Side-chain requirements of a minibinder for structural protein P5

The site on structural protein P5 poses a problem of mixed chemistry. Acidic side chains lie along a helix and a neighboring loop, arginines occupy another part of the surface, and the remainder offers histidines, exposed backbone and a tryptophan near the N terminus. A binder has to accommodate both signs of charge and compensate for the water it displaces from polar groups. The starting design is a 72-residue minibinder that meets this surface with two helices.

Target sequence: MTTWEPRGVRNNNPGNIEYNGTQWKGLDSPPSDGRFARFVEPVYGIRALARVIDTYYRKHGINTVRGVINRWAPSTENDTGSYIEHVAEEVGASPDAPLNLTKPAVRVPLIAAIIEHENGQQPYATALIKRGVKMA

Starting binder sequence: SEARAKRRKRLSNEEDKQAKKKRFLYFKLLMKERRLKRAGDTKGAAEAQAQREEAYAQRQEIYKEFAELLAQ

This is the structural model for those sequences.
Amino acid sequence: MTTWEPRGVRNNNPGNIEYNGTQWKGLDSPPSDGRFARFVEPVYGIRALARVIDTYYRKHGINTVRGVINRWAPSTENDTGSYIEHVAEEVGASPDAPLNLTKPAVRVPLIAAIIEHENGQQPYATALIKRGVKMA
Amino acid sequence: SEARAKRRKRLSNEEDKQAKKKRFLYFKLLMKERRLKRAGDTKGAAEAQAQREEAYAQRQEIYKEFAELLAQ
Repeated sequence: MTTWEPRGVRNNNPGNIEYNGTQWKGLDSPPSDGRFARFVEPVYGIRALARVIDTYYRKHGINTVRGVINRWAPSTENDTGSYIEHVAEEVGASPDAPLNLTKPAVRVPLIAAIIEHENGQQPYATALIKRGVKMA
Repeated sequence: SEARAKRRKRLSNEEDKQAKKKRFLYFKLLMKERRLKRAGDTKGAAEAQAQREEAYAQRQEIYKEFAELLAQ
């Protein structure tokens, strides 16, 4: 059966980050598809996602799966409960457990789970996700 | 043209809306499936799995249909 690519995968932007003129590393030409940023390679889109999640921690002290997903995918536009449950299971932590989000061993599974949930599939090898996270 | 750009924007937004509904259903069913497996309800888990796989197939059909519309 043929698998069709979601918009985020087509854009190399698995976080579906909206383009607002920010000069992200690795933006393609054109830098957007009319709404979402377009990157030349997926590693840059993964980097951008990781940077957004890092901002939650560094600027707002958000360090739990529940906190991250509530900010990333609010219930007004999402099934946030299922999203929290999915990510918590993939990370192997209670939704309310404090995480050390400065550690790549914590950040990589978190970012991987967000990619899977956002796109309904995981097309990227772990090594690629690790690279994008490290570049953030 | 301006008319073509407006049509593409409308179609892309509609695709996102429809695909998002099926993606949410997919993960709701995945979590239900996992809960039923943990509870030992293998029949319930298999039923949730079948529904989850159907939601995935429906999402793929949405992408296919809109790819055809956007190519016009």

All structures and effects described here are computational predictions, and binding has not been measured. Each variant is made from, and compared with, the reference, meaning the best design up to that point. Substitutions are always in the binder, and target residues are identified as such.

1. K9L replaces a helix 1 lysine that has no consistent contact with the target. The variant is predicted to be a stronger binder than the starting design. L9 rests against target G34, and binder S12 gains contact with target R7. Glycine leaves the loop backbone accessible, and leucine probably covers it more favorably than a flexible, charged lysine. K9L is carried forward.

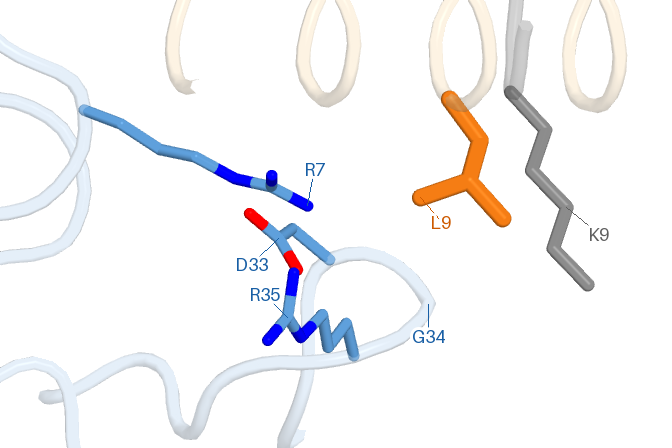
K9L near target R7, D33, G34 and R35, with the old side chain in gray, the new one in orange and target residues in blue. Here and below, any dashes link polar atoms that lie close in one sampled model; a bond that most other predictions lack is treated as absent in the text.

2. K28R exchanges a helix 1 lysine that forms a salt bridge with target D79. As a result of the substitution, predicted affinity holds about level. R28 pairs with the same aspartate, which suggests that the larger guanidinium group adds little to what lysine supplies. The reference keeps K28.

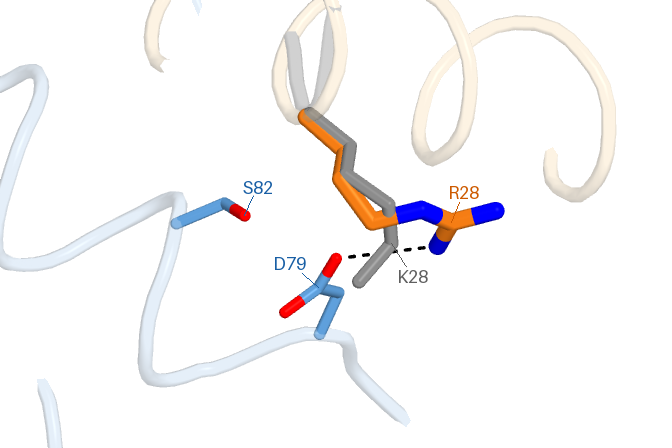
K28R with target D79 and S82.

3. K20Y places an aromatic ring on helix 1, where lysine donates a hydrogen bond to the backbone of target E77. When it is introduced, the modelled complex is much weaker. Y20 lies against target N78 instead, and the losses spread: binder R23 leaves target G120, binder F24 leaves target E77, and binder K28 loses its salt bridge to target D79. The bulky ring may disturb the seating of the helix along this loop. The substitution is dropped.

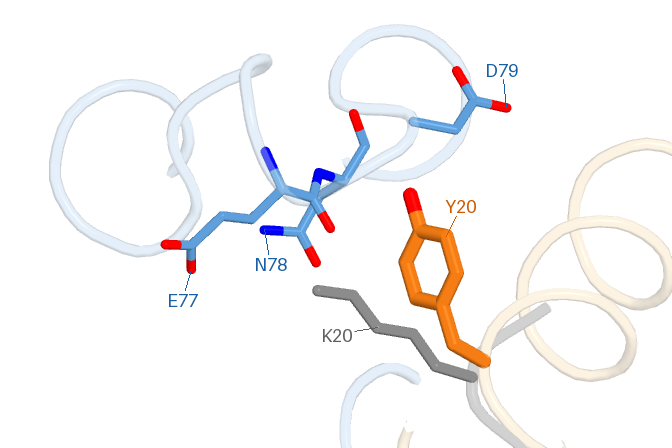
K20Y beside target E77, N78 and D79.

4. F27H alters a helix 1 phenylalanine that nestles among target H86, E116, H117 and G120. In the prediction, this variant looks like a far worse binder than the reference. No reliable bound arrangement emerges, so contacts cannot be assigned to H27. A plausible inference is that a smaller, more polar ring cannot reproduce the nonpolar packing of phenylalanine. F27 stays.

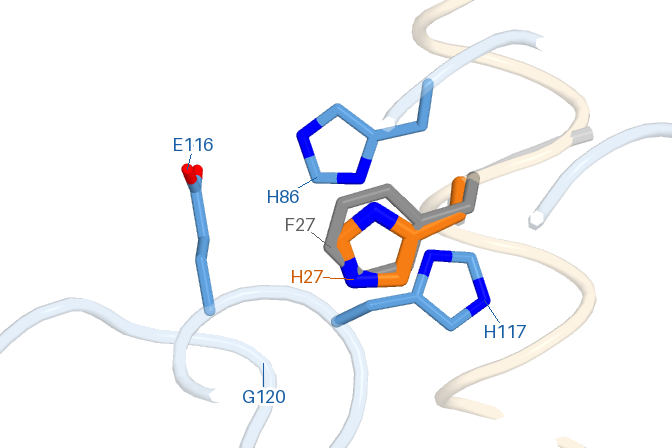
F27H among target H86, E116, H117 and G120.

5. E15W replaces the helix 1 glutamate that forms a salt bridge with target R10. If it goes ahead, the reference is expected to be the better binder. W15 finds no stable partner, and binder S12 loses contact with target R7, although binder F66 now touches target W4. Giving up the charge pair probably costs more than the added packing returns. E15 is retained.

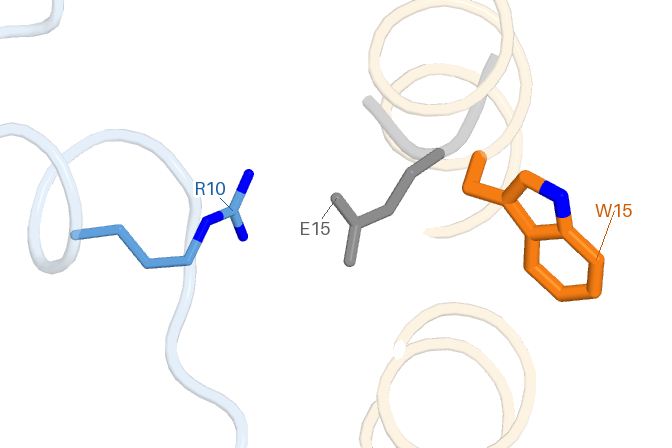
E15W with target R10.

6. R59H changes a helix 2 arginine that lies against target G120 and hydrogen-bonds to its backbone. The variant is predicted to be a much weaker binder than the reference. H59 only grazes target N119. Binder R23 also loses its hydrogen bond to the backbone of target H117, and binder K28 its salt bridge to target D79. Histidine may be too short to engage this loop from helix 2. The reference is unchanged.

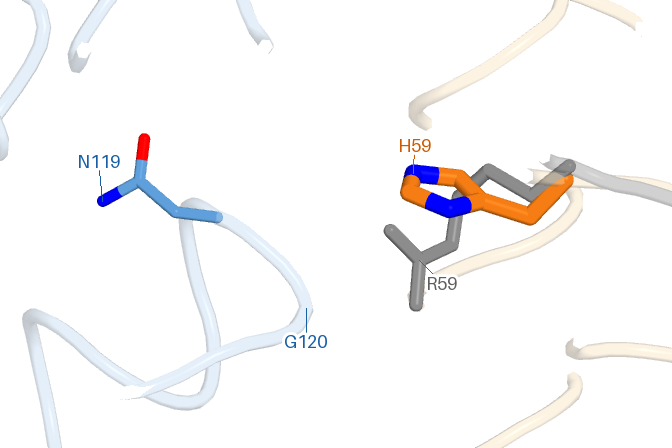
R59H beside target N119 and G120.

7. F27Q puts a flexible amide in place of the ring that contacts target H86, E116, H117 and G120. As a result, computed affinity decreases sharply. As with histidine, the binder cannot be placed on the target with confidence. The two polar replacements together suggest that the interface depends on a large hydrophobic group here, and F27 is kept.

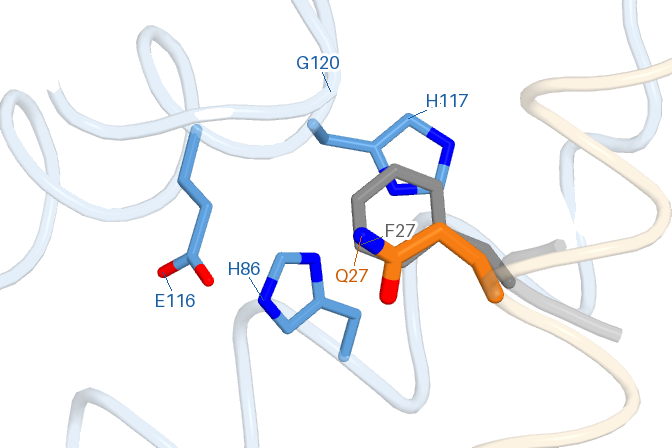
F27Q among target H86, E116, H117 and G120.

8. Q60N shortens a helix 2 glutamine that, in the current reference, has only marginal contact with target W4 and Q121. When it is introduced, the predicted complex is weaker. N60 settles against target W4 and binder R59 gains a hydrogen bond to the backbone of target N119, while binder A67 separates from target W4. Helix 2 may shift unfavorably, but these mixed changes do not clearly explain the result. Q60 remains.

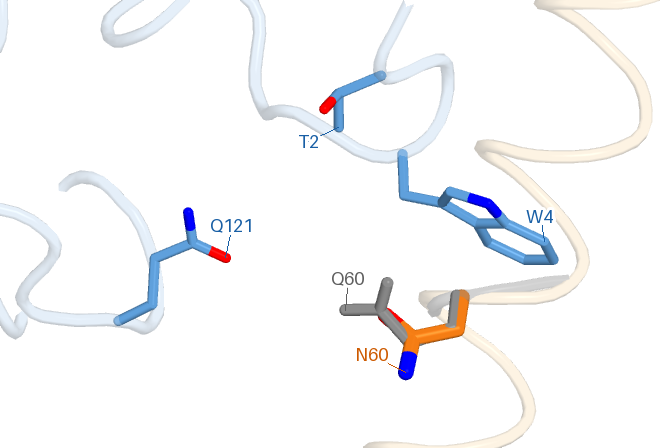
Q60N with target T2, W4 and Q121.

9. R34N removes a helix 1 arginine that forms salt bridges with target E89 and E90. In the model, the variant looks like neither a better nor a worse binder than the reference. N34 hydrogen-bonds to target E89, and binder M31 gains contact with the same glutamate. These interactions may offset the lost charge pairing. The substitution is not adopted.

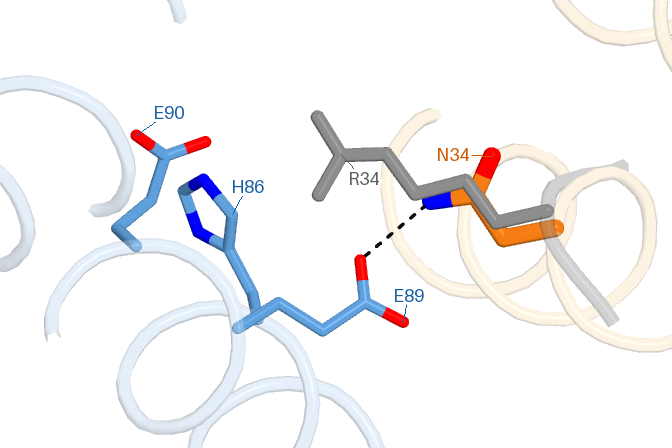
R34N near target H86, E89 and E90.

10. F24N/Y63M changes both helices: F24 on helix 1 lies across target E77, N78 and D79, and Y63 on helix 2 contacts target W4 and P6. If the pair goes ahead, the reference is predicted to be outperformed as a binder. N24 hydrogen-bonds to the backbone of target E77 while staying against target N78 and D79, and M63 keeps the partners of the tyrosine. Binder K20 trades its backbone hydrogen bond for packing on target E77. Binder R23 gains a hydrogen bond to target N78, exchanges its backbone bond to target H117 for packing, and leaves target G120. An amide may suit the polar loop, and methionine may adapt well to the tryptophan and proline rings, but neither can be credited alone. Both enter the reference.

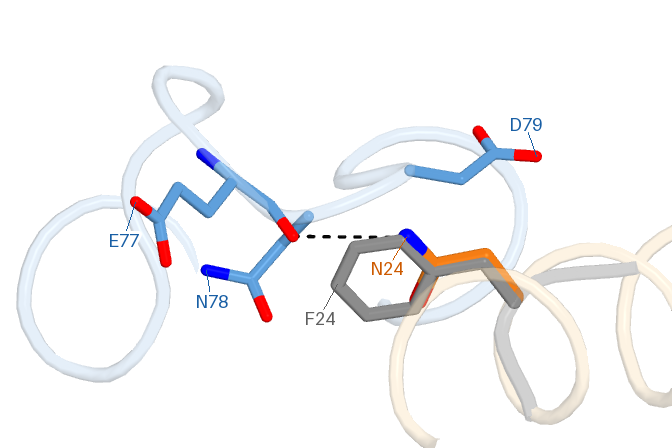
F24N beside target E77, N78 and D79.

11. R35N replaces a helix 1 arginine that is paired with target E85. The variant is predicted to be about as effective a binder as the reference. N35 scarcely reaches the glutamate, and no compensating contact appears. The salt bridge therefore seems to contribute little, as is common where water competes for charged groups. Binder R35 is left in place.

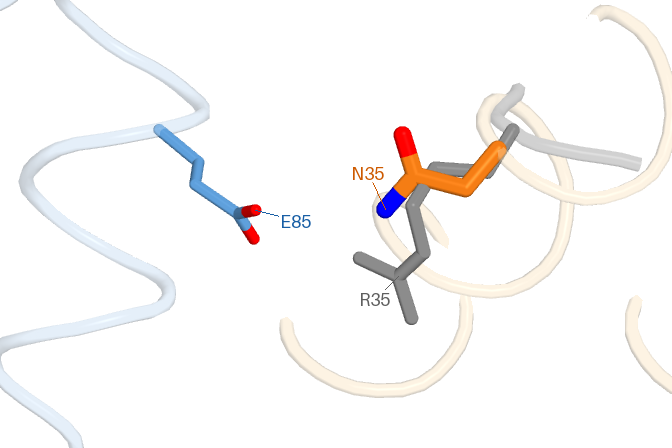
R35N with target E85.

12. R59Y replaces the helix 2 arginine, which now hydrogen-bonds to the backbone of target N119. Following this substitution, computed affinity holds. Y59 preserves that bond and lies against target W4 and G120. Binder S12 gains a hydrogen bond to target R10, which binder R8 also approaches despite their like charges. Binder R23 bonds to the backbone of target H117 at the expense of its polar links to target N78 and E118, and binder F27 leaves target G120. Tyrosine apparently has the reach that histidine lacks, with gains and losses roughly cancelling. The reference keeps R59.

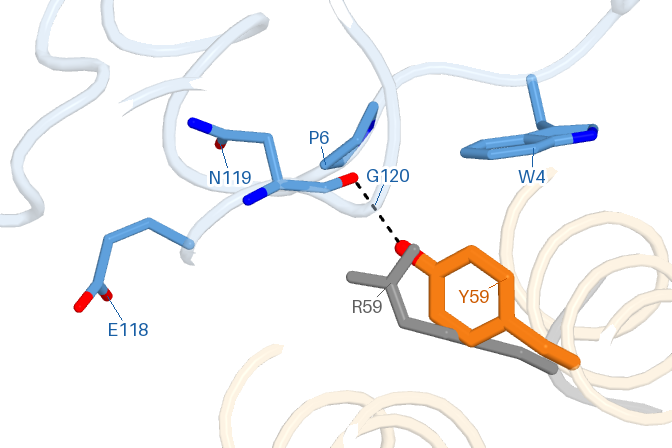
R59Y with target W4, P6, E118, N119 and G120.

13. R23H shortens a helix 1 arginine that hydrogen-bonds to target N78, rests on target H117 and E118, and forms a salt bridge with the latter. When it is introduced, the modelled complex is weaker. H23 bonds only to the backbone of target H117. Binder N24 and Q60 lose their hydrogen bonds to the backbones of target E77 and W4, respectively, and binder F27 loses contact with target E116. The length and charge of arginine probably let it span separate parts of the site. R23 is retained.

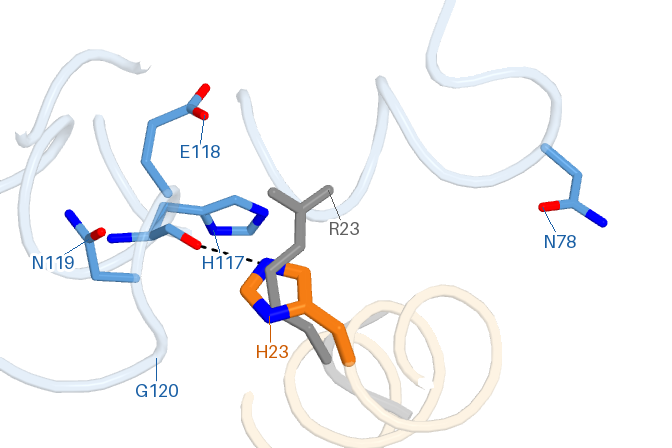
R23H among target N78, H117, E118, N119 and G120.

14. K20H replaces the helix 1 lysine, which now lies against target E77 and forms a salt bridge with it. The variant looks comparable to the reference in predicted binding. H20 merely brushes that glutamate, and binder R23 loses its packing against target H117 and its salt bridge to target E118. This tolerance suggests that the penalty for tyrosine owes more to bulk than to lost charge, although the two variants come from different references. K20 stays.

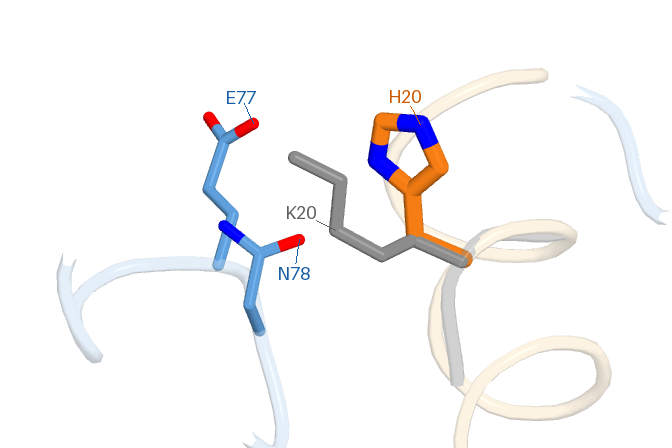
K20H beside target E77 and N78.

15. K28Q neutralizes a helix 1 lysine that at this stage makes only glancing contact with target D79 and S82. If it goes ahead, the reference is expected to be matched as a binder. Q28 sits against target D79 and hydrogen-bonds to it. Taken with K28R, this suggests that a long polar side chain serves here with or without charge. The substitution is not carried forward.

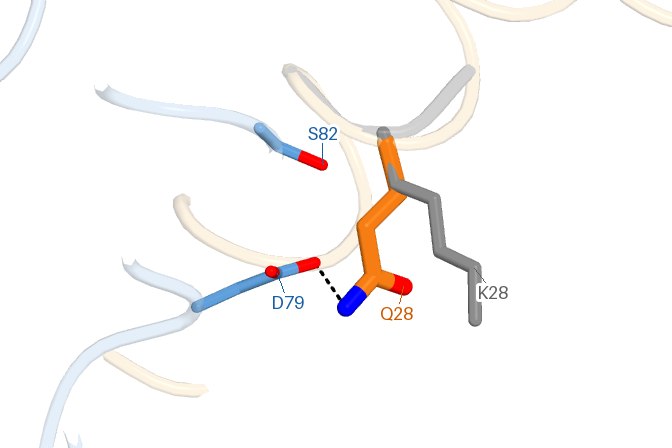
K28Q with target D79 and S82.

16. L70R introduces a charge near the end of helix 2, where leucine lightly touches target R10. The variant is predicted to be a stronger binder than the reference. R70 lies close to target R10, an arrangement that would ordinarily be repulsive, while binder S12 gains a hydrogen bond to that same arginine. The benefit may be indirect, since the contacts of R70 itself do not explain it. L70R joins the reference.

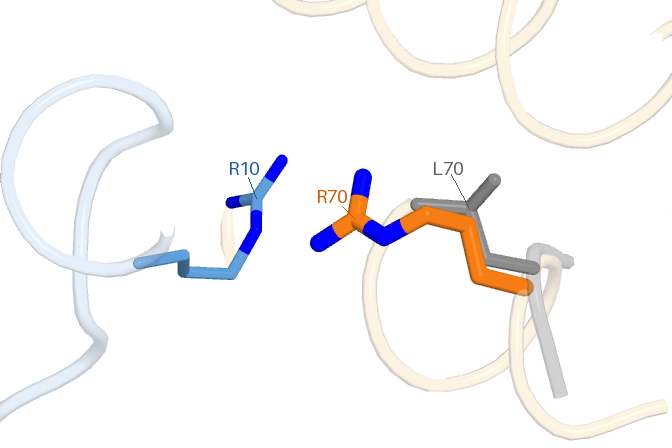
L70R with target R10.

17. D16S/N24F alters two helix 1 residues: D16 forms a salt bridge with target R7, and N24 bonds to the backbone of target E77 and touches target N78. With both substitutions, predicted affinity is essentially unchanged. S16 hydrogen-bonds to target R7, and F24 again covers target E77, N78 and D79. Binder S12 gains a backbone hydrogen bond with target R7, and binder K20 switches from packing on target E77 to bonding with its backbone. Binder R23 loses contacts with target N78 and H117 but regains target G120. The substitutions may each be neutral or may offset one another. Neither is adopted.

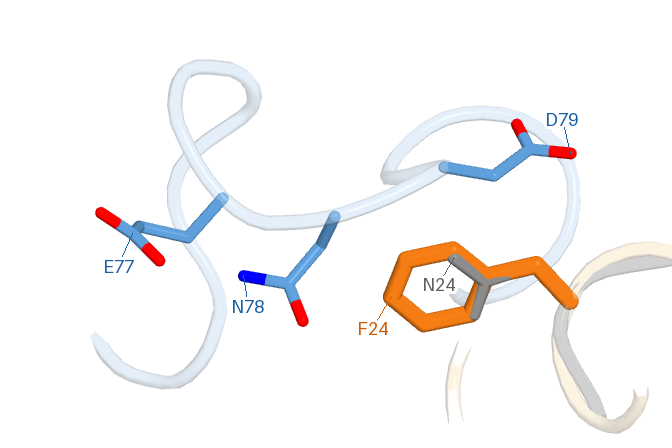
N24F beside target E77, N78 and D79.

18. N13E/K64I replaces a helix 1 asparagine that hydrogen-bonds to target R7 and a helix 2 lysine that lies along target W4. When the pair is introduced, the modelled complex is about as tight as before. E13 forms salt bridges with target R7 and target R35, and I64 maintains contact with target W4, but binder Q60 loses its hydrogen bond to that tryptophan's backbone. The new charge pairing may be balanced by this loss or by the cost of desolvation, though the individual effects are not separated. The reference stands.

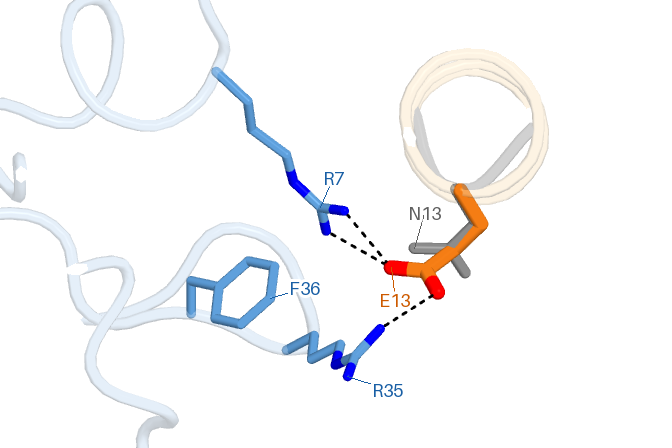
N13E near target R7, R35 and F36.

The best design overall is variant 16, which carries K9L/F24N/Y63M/L70R. It is predicted to bind far better than the starting design, and its interface is modelled with confidence.

Final binder sequence: SEARAKRRLRLSNEEDKQAKKKRNLYFKLLMKERRLKRAGDTKGAAEAQAQREEAYAQRQEIMKEFAELRAQ

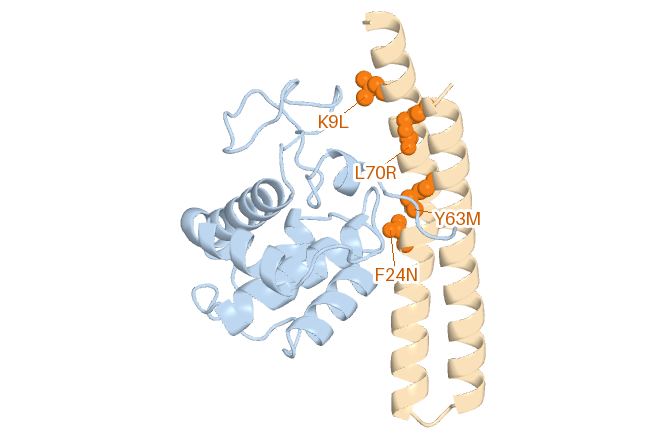
The whole final complex, with the target in pale blue, the binder in pale orange and the side chains that differ from the start as orange spheres.

The predictions favor a binder with a hydrophobic anchor flanked by long polar side chains. On helix 1, this means phenylalanine at position 27 against target H86 and H117, arginine at 23 reaching target N78 and E118, glutamate at 15 opposite target R10, and leucine at 9 over target G34. On helix 2, position 59 needs the reach of arginine or tyrosine to meet the backbone around target N119, and glutamine is preferred to asparagine at 60, beside target W4. Asparagine at 24 and methionine at 63 are favored as a pair, and arginine at 70 is favored for reasons that remain unclear.

Binder positions 28, 34 and 35 face acidic target residues, yet each accepts a neutral amide when changed singly, so a modelled salt bridge does not by itself mark a residue as important. The predictions argue against polar replacements at 27, histidine at 23 or 59, tryptophan at 15 and tyrosine at 20.